# Reading a nanobody interface, side chain by side chain

The target was a rhodanese domain-containing protein from Gammaproteobacteria.

Target sequence: MLIIDVRTPEEFSAGHLKGAILIEYQNILEEIENYIDSKDAPIGLYCAAGIRSEFATQALLHHGYHQAVNLGSFTDLWQQYPQLRDESQ

Starting nanobody, numbered sequentially along the chain: EVQLVESGGGLVQAGGSLRLSCAASGFTFFSYYEGWYRQAPGKQRVVVASINFGGYIYYPDSVKGRFTISRDNAKNTVYLQMNSLKPEDTAVYYCAKLTGLTEDGWHWGQGTQVTVSS

The predicted pose of the binder on its target:
């Protein structure tokens, strides 16, 4: 599954989920095609509280990315699944 | 292993209601995301309701106000209440659950047919 951090570069640099790519939420439609070849690909989006990722997820769904999902907040994902922690930070 | 079983589908007249259930079984009851999807013949499978771990709920405009997703954590069951059904809601309805962000994390039910007659 492709994991997208839709936060700011500053938030991303301070710590992010392992393997996540950074696309700020307002740029999601413009930049997503750089990372996937198919609109059927599973895409998970997260941000700090889940609000920016909900906006980005809805934009993707309206543009045919039917397996885009809002994973919610970085803190919840970080705490629930230790294997998603980026230990290189 | 996680198994999902949908129930509650069937034939209903336009304007009627149905309540779908998705019971999960297996060794994990945690999910990042739970959703209801539908697929009409010859069309892509699309989300019609979802809820994530943080409690954010999504509905597309086509069903907003008519469909309601809910979850009973004690029963490990997700529901879809469908009101004011229209013929265009006719599809196979699938529940889906995301329990991990790796390739084994997505689980899908077998689907239940919903048919709305005029």
């Amino acid at each position: 599954m492709l994991i997208i951090d839709v936060r700011t570069p500053e938030e991303f640099s301070a710590g992010h989920l392992k393997g996540a790519i950074l696309i700020e939420y307002q740029n999601i439609l413009e930049e997503i095609e750089n990372y996937i070849d198919s609109k059927d690909a599973p895409i998970g989006l997260y941000c700090a509280a889940g609000i920016r990722s909900e906006f980005a997820t809805q934009a993707l769904l309206h543009h045919g990315y039917h397996q885009a999902v809002n994973l919610g907040s970085f803190t919840d994902l970080w705490q629930q699944y230790p294997q998603l922690r980026d230990e290189s930070q | 292993e996680v198994q999902l079983v949908e129930s509650g589908g069937g034939l209903v007249q336009a304007g009627g209601s149905l309540r779908l259930s998705c019971a999960a079984s297996g060794f994990t009851f945690f999910s990042y995301y739970e959703g209801w999807y539908r697929q009409a013949p010859g069309k892509q499978r699309v989300v019609v309701a979802s809820i994530n771990f943080g409690g954010y709920i999504y509905y597309p405009d086509s069903v907003k106000g008519r469909f309601t997703i809910s979850r009973d954590n004690a029963k490990n069951t997700v529901y879809l209440q469908m009101n004011s059904l229209k013929p265009e809601d006719t599809a196979v309805y699938y529940c889906a659950k995301l329990t991990g962000l790796t390739e084994d994390g997505w689980h899908w039910g077998q689907g239940t047919q919903v048919t709305v007659s005029s």

Every structure and binding outcome here was computed, and none was measured.

## CDR3 and its neighbors

The first trial made the replacements F30L/G100F/L101M, which were predicted to weaken binding. In the nanobody's CDR1, Phe30 had rested against the target's Gln80 and Tyr81, whereas leucine only grazed Tyr81. In CDR3, the new Phe100 hardly reached target Gln83, while Met101 kept leucine's target partners, Ile3, Leu71 and Leu84, and added Met1. No single replacement could be blamed, and the starting design remained the running best.

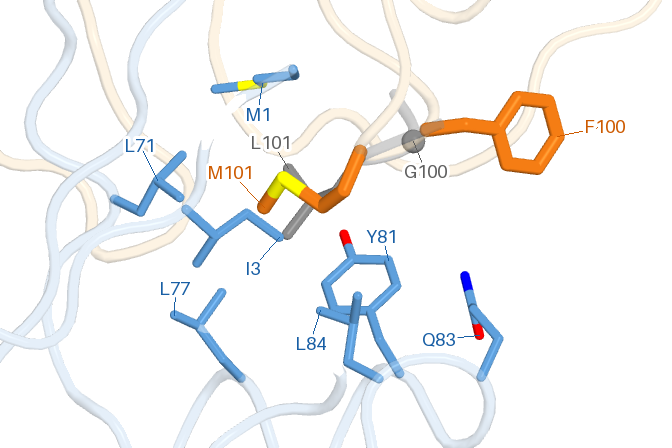
L101M and G100F near target Met1, Ile3, Leu71, Gln83 and Leu84, with old side chains in gray, new ones in orange and target residues in blue. Only one of the repeated predictions is pictured each time, with dashes for its possible hydrogen bonds; the text follows the consensus of the predictions, so the two can differ.

Next came L101Y alone, and predicted binding weakened sharply. The binder's Leu101 had sat among the target's Ile3, Leu71 and Leu84, all aliphatic. With tyrosine there, the nanobody could not be placed reliably on the target. A reasonable inference is that this greasy patch had little room for a rigid ring with a polar tip.

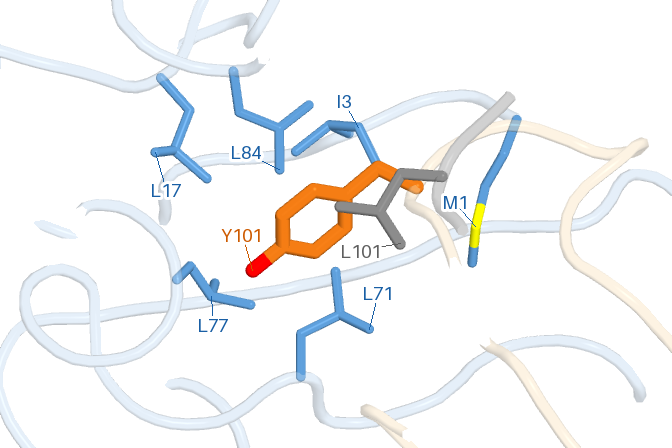
L101Y laid onto the earlier design's pose, among target Ile3, Leu17, Leu71, Leu77 and Leu84.

G100D, one position earlier in the loop, was predicted to strengthen binding. Neither glycine nor aspartate held a lasting contact with the target, so the contacts did not explain the gain. Glycine is unusually flexible, and aspartate may have steadied the loop, but that is conjecture. This variant became the running best, carrying Asp100 forward.

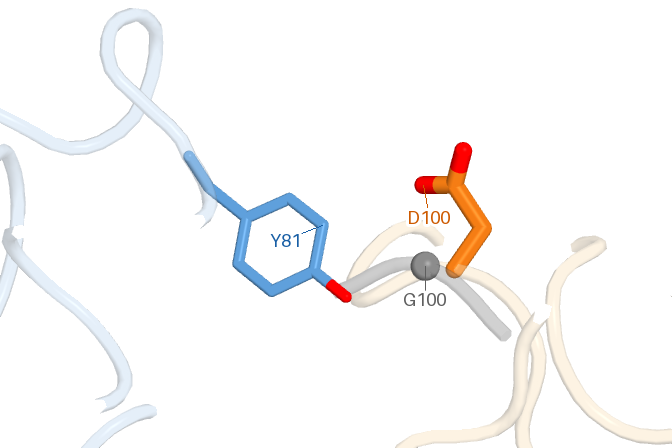
G100D beside the target's Tyr81.

## CDR1, CDR2 and nearby positions

The fourth trial, Y32S/F53N/L98V, weakened predicted binding and was set aside. In CDR1, Tyr32 had lain against target Leu77 and Tyr81; serine hydrogen-bonded to Tyr81 but lost Leu77. In CDR2, Phe53 had covered target Asp76 and Gln80, while asparagine only brushed Gln80. Val98 in CDR3 still met target Met1. All three side chains shrank, and the new hydrogen bonding apparently did not make up for the combined change.

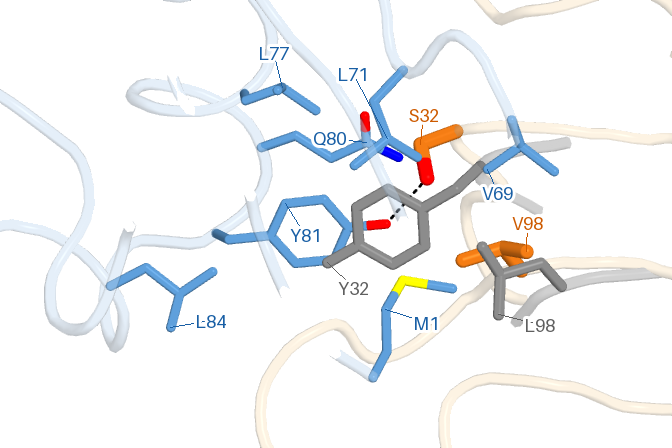
Y32S and L98V with target Met1, Leu77 and Tyr81.

With Y33W/N52S/Y56L, binding was predicted to weaken greatly. The binder's Trp33 stayed on target Val69, and position 56 exchanged target Glu54 for Gly50. The binder's Asn52, however, had hydrogen-bonded to the backbone of target Asn70, and the shorter serine scarcely reached that residue. Hydrogen bonds demand close geometry, so this loss was a plausible cause, though it was not tested separately.

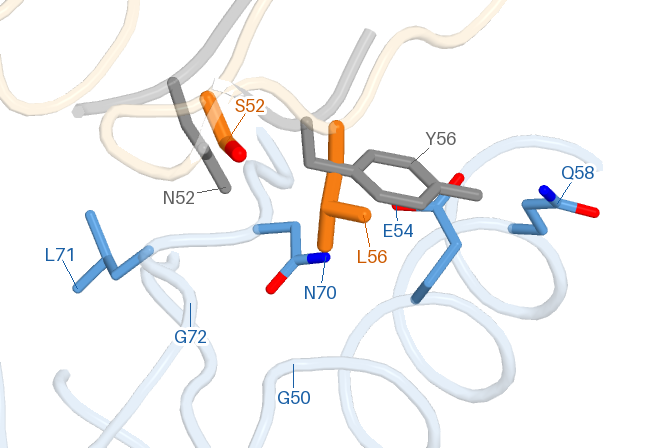
Y56L and N52S near target Gly50, Glu54 and Asn70.

Y32I/N52D/W106L changed all three loops and brought a large predicted weakening. In the running best, Tyr32 had contacted target Leu77 and Tyr81, Asn52 had bonded to the target's Asn70 backbone, and Trp106 had leaned on target Val69. The variant gave no dependable complex to inspect. Aspartate resembles asparagine in shape but lacks its hydrogen-bond donor, and leucine is much smaller than tryptophan; either difference might have mattered.

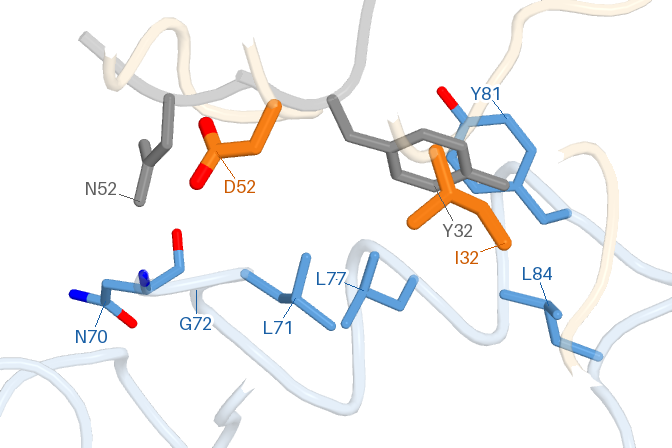
Y32I and N52D with target Asn70, Leu71, Leu77 and Tyr81.

The seventh trial stayed within CDR2 with F53S/Y56K/Y58I, and it was predicted to weaken binding severely. Three aromatic residues disappeared at once: Phe53 from the target's Asp76 and Gln80, Tyr56 from its Glu54, and Tyr58 from its Gln58 and Leu61. The resulting placement was too uncertain to describe. Perhaps the loop could not spare so much flat surface together, or perhaps the lysine fitted poorly.

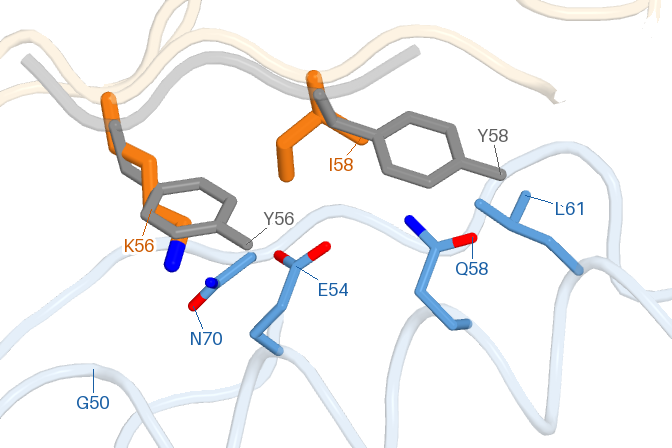
Y58I and Y56K facing target Glu54, Gln58 and Leu61.

Y32I/Y33F/Y56H left predicted binding essentially unchanged. On the binder, Ile32 kept target Tyr81 while releasing Leu77, Phe33 sat on target Val69 as tyrosine had, and His56 added a hydrogen bond to target Glu54. The hydroxyl of Tyr33 therefore looked dispensable, and Y32I became a less likely culprit for the sixth trial. The running best stayed as it was.

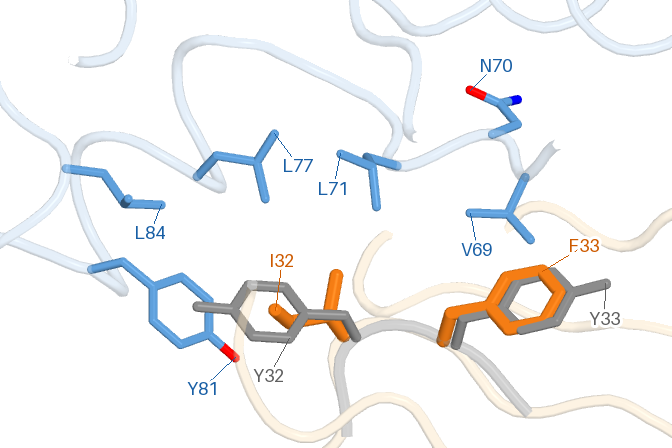
Y32I and Y33F alongside target Val69, Leu77 and Tyr81.

Then came F30S/Y32I/F53R, which was predicted to strengthen binding. The binder's Ser30 gave up phenylalanine's contact with target Tyr81, while Ile32 nestled against target Leu71, Leu77 and Tyr81, a natural setting for a branched hydrocarbon. Where Phe53 had simply lain on target Asp76 and Gln80, arginine formed a salt bridge with Asp76. The credit belonged to the set, and all three replacements entered the running best.

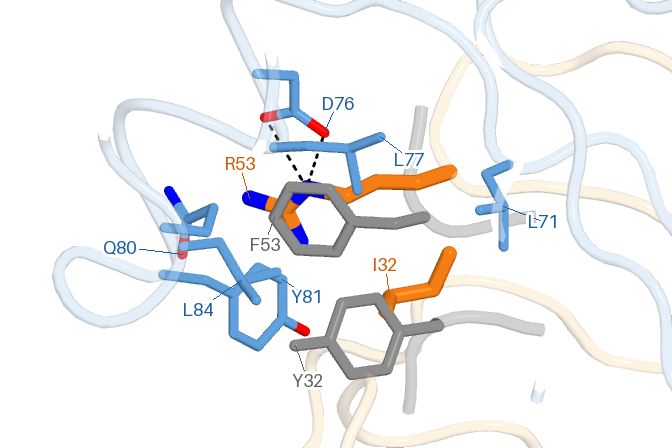
Y32I and F53R with target Leu71, Asp76, Leu77 and Tyr81.

## CDR3 along the target's Met1 and Tyr81

In the tenth trial, L101I strengthened predicted binding. Leucine had touched target Ile3, Leu71 and Leu84. Isoleucine kept the latter two, traded Ile3 for Met1 and Tyr81, and made a hydrogen bond from its own backbone to Tyr81. Nearby, the binder's Thr102 also gained target Tyr81, although its Ile32 lost Leu77 and Tyr81.

These two side chains are isomers, so size was not the difference. Moving the branch closer to the backbone probably seated the loop more comfortably on this hydrophobic patch. Ile101 joined the running best.

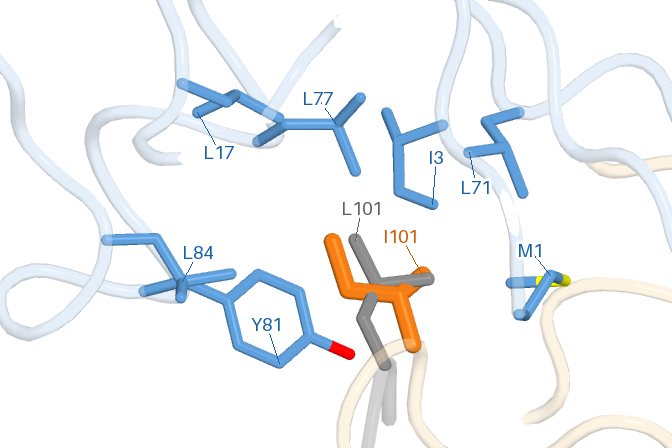
L101I among target Met1, Ile3, Leu71, Tyr81 and Leu84.

A steep drop in predicted binding followed D100S/T102D/W106L. The binder's Asp100 had by now settled against target Tyr81, and serine lost that contact. Thr102 had touched target Tyr81 and Leu84, while aspartate merely skimmed Gln83. Trp106 had spread across target Met1, Pro42, Gln67 and Val69, but leucine kept only a faint touch on Gln67. CDR3 seemed to have loosened at several points at once.

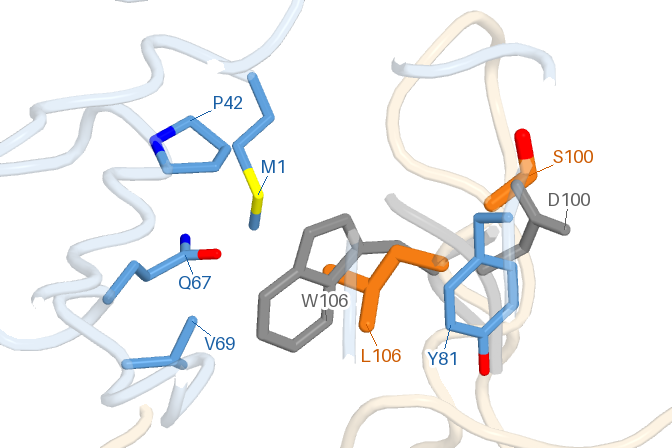
W106L and D100S with target Met1, Pro42, Gln67, Val69 and Tyr81.

## CDR2 along the target's helix and strand

Y56G made little difference to predicted binding. The binder's Tyr56 had rested on Glu54 in a target helix, and glycine hardly reached it. Meanwhile, the binder's Asn52 switched its hydrogen bond from the target's Asn70 backbone to Glu54, and Tyr58 bonded to the backbone of target Leu61. Either the ring contributed little or its neighbors compensated. The running best kept tyrosine.

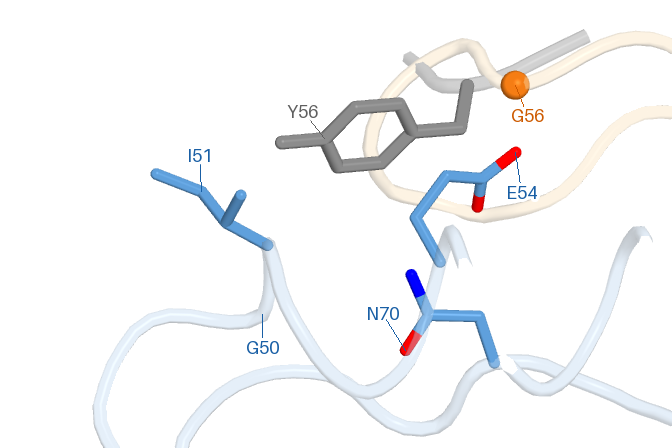
Y56G near target Gly50, Ile51, Glu54 and Asn70.

With Y58I, predicted binding held about level, and the replacement was not kept. The binder's tyrosine had contacted target Leu61; isoleucine did too, and also reached Thr57 and Gln58. Nonpolar packing against this helix apparently did not require a ring, which suggested that Y58I alone had not caused the seventh trial's loss.

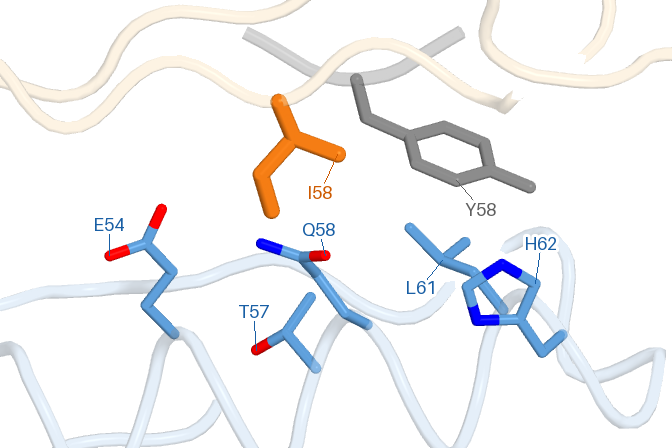
Y58I against target Thr57, Gln58 and Leu61.

The fourteenth trial combined I32F/N52Y/D100I and was predicted to weaken binding drastically. Beforehand, the binder's Ile32 had touched target Leu71, Asn52 had bonded to the target's Asn70 backbone, and Asp100 had met target Tyr81. Afterward, no trustworthy arrangement emerged. Crowding by the new rings was one possibility. Serine, aspartate and tyrosine at position 52 had now each accompanied a large loss, though always alongside other replacements.

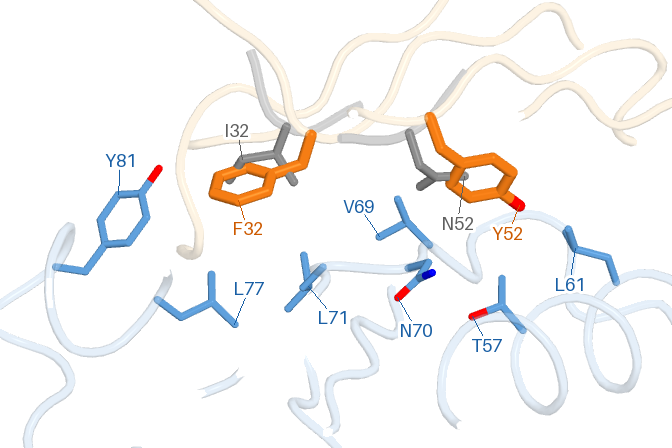
N52Y and I32F with target Val69, Asn70, Leu71 and Leu77.

I57V was predicted neither to strengthen nor to weaken binding appreciably. Both side chains at this CDR2 position only grazed target Gln58, so trimming a carbon presumably removed little from the interface. Isoleucine stayed in the running best.

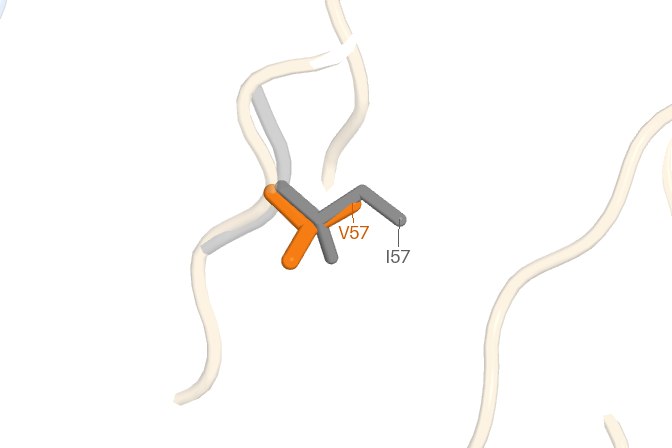
I57V, with no target residue close enough to be drawn.

## CDR3 and its base

E34D/T102D/W106L weakened predicted binding by a wide margin. Position 34 in CDR1 had no persistent target contact with either acid. In CDR3, Asp102 only brushed target Gln83 and Leu84, where threonine had pressed on Tyr81 and Leu84. Leu106 reduced tryptophan's broad footprint to glancing contacts with target Met1 and Gln67. The same CDR3 pair had appeared in the eleventh trial, which cast suspicion on it without separating its members.

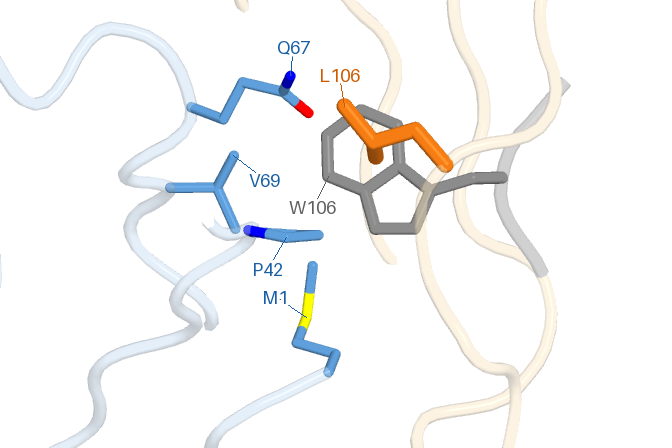
W106L beside target Met1, Pro42, Gln67 and Val69.

For T99E/D100G/W106Y, the prediction was much weaker binding. Binder position 99 remained at the fringe of target Tyr81, and Gly100 largely gave up aspartate's contact there. Tyr106 touched target Met1 and hydrogen-bonded to its backbone, but lost Pro42, Gln67 and Val69. The whole nanobody shifted, taking its Tyr33 off target Val69. A smaller ring may have been an inadequate substitute for tryptophan, although this trial also undid the favorable G100D.

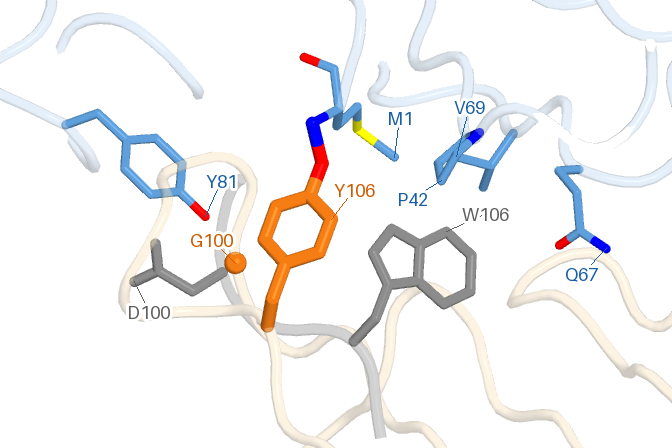
W106Y and D100G with target Met1, Pro42, Val69 and Tyr81.

## CDR2 positions 53 and 57

After R53S, predicted binding was about the same. In the running best, Arg53 hydrogen-bonded to target Gln80, whereas serine found no regular partner. Such a bond may gain little when water can take its place. The result also cautioned against crediting arginine alone for the ninth trial. Arg53 was retained.

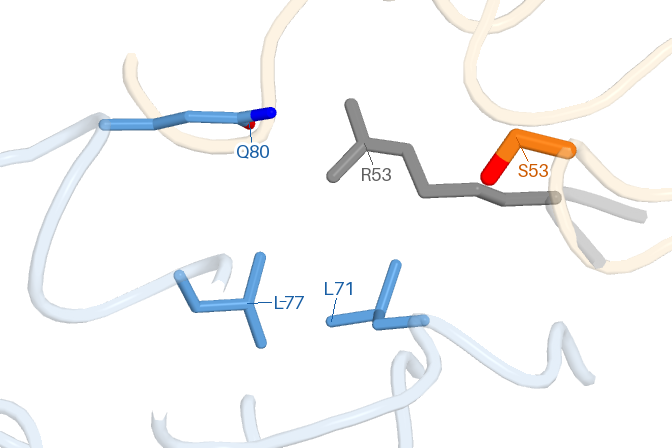
R53S near target Leu71, Leu77 and Gln80.

I57K produced no clear change in predicted binding and was not carried forward. Lysine, like isoleucine, made only marginal contact with target Gln58. Elsewhere, the binder's Asn52 moved its hydrogen bond from target Asn70 to Glu54, and its Arg53 let go of target Gln80. Position 57 seemed peripheral enough to accept even a charge.

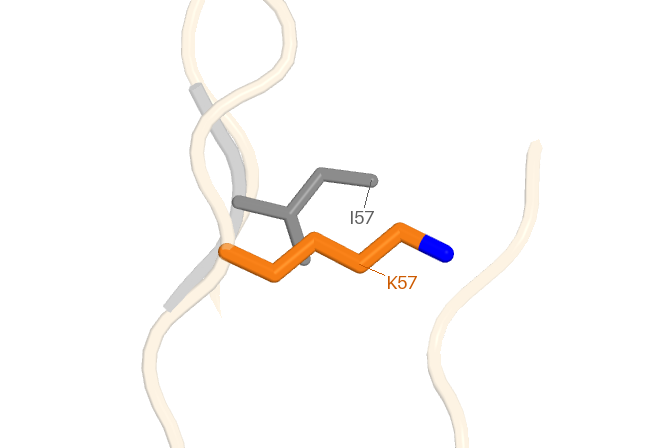
I57K, with no target residue near enough to appear.

## What this target wants from a binder

The best design overall came from the tenth trial and carried F30S/Y32I/F53R/G100D/L101I. It was predicted to bind far more strongly than the start, and its interface was modelled with confidence.

Final sequence: EVQLVESGGGLVQAGGSLRLSCAASGFTFSSIYEGWYRQAPGKQRVVVASINRGGYIYYPDSVKGRFTISRDNAKNTVYLQMNSLKPEDTAVYYCAKLTDITEDGWHWGQGTQVTVSS

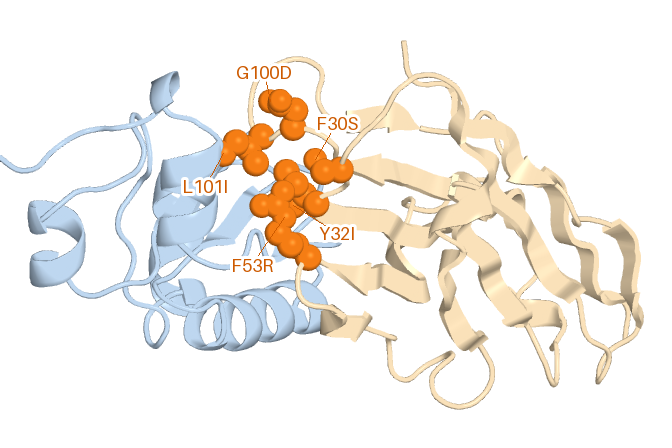
The whole final complex, with the target in pale blue, the binder in pale orange and the side chains that differ from the start as orange spheres.

The predictions spoke most clearly about CDR3. At binder position 101, they favored a compact, branched hydrophobic side chain against target Met1, Leu71, Tyr81 and Leu84: isoleucine surpassed leucine, and tyrosine fared far worse. At 100, they favored aspartate over glycine. Both preferences rested on single replacements.

Combined replacements gave less direct support for keeping Trp106 across target Met1, Pro42, Gln67 and Val69, Thr102 against target Tyr81 and Leu84, and Asn52 as a hydrogen-bonding partner for target Asn70 or Glu54. The favored design also placed Ile32 on target Leu71, Leu98 on target Met1 and an aromatic residue at 33 on target Val69. Its framework residues Tyr37, Gln44 and Val46 met the target around Asp40 and His66, but were never varied.

Binder positions 53, 56, 57 and 58 were forgiving when changed one at a time. The predictions argued against stripping the CDR2 aromatics together, putting tyrosine at 101, and making combinations that replaced Asn52 or shrank Trp106.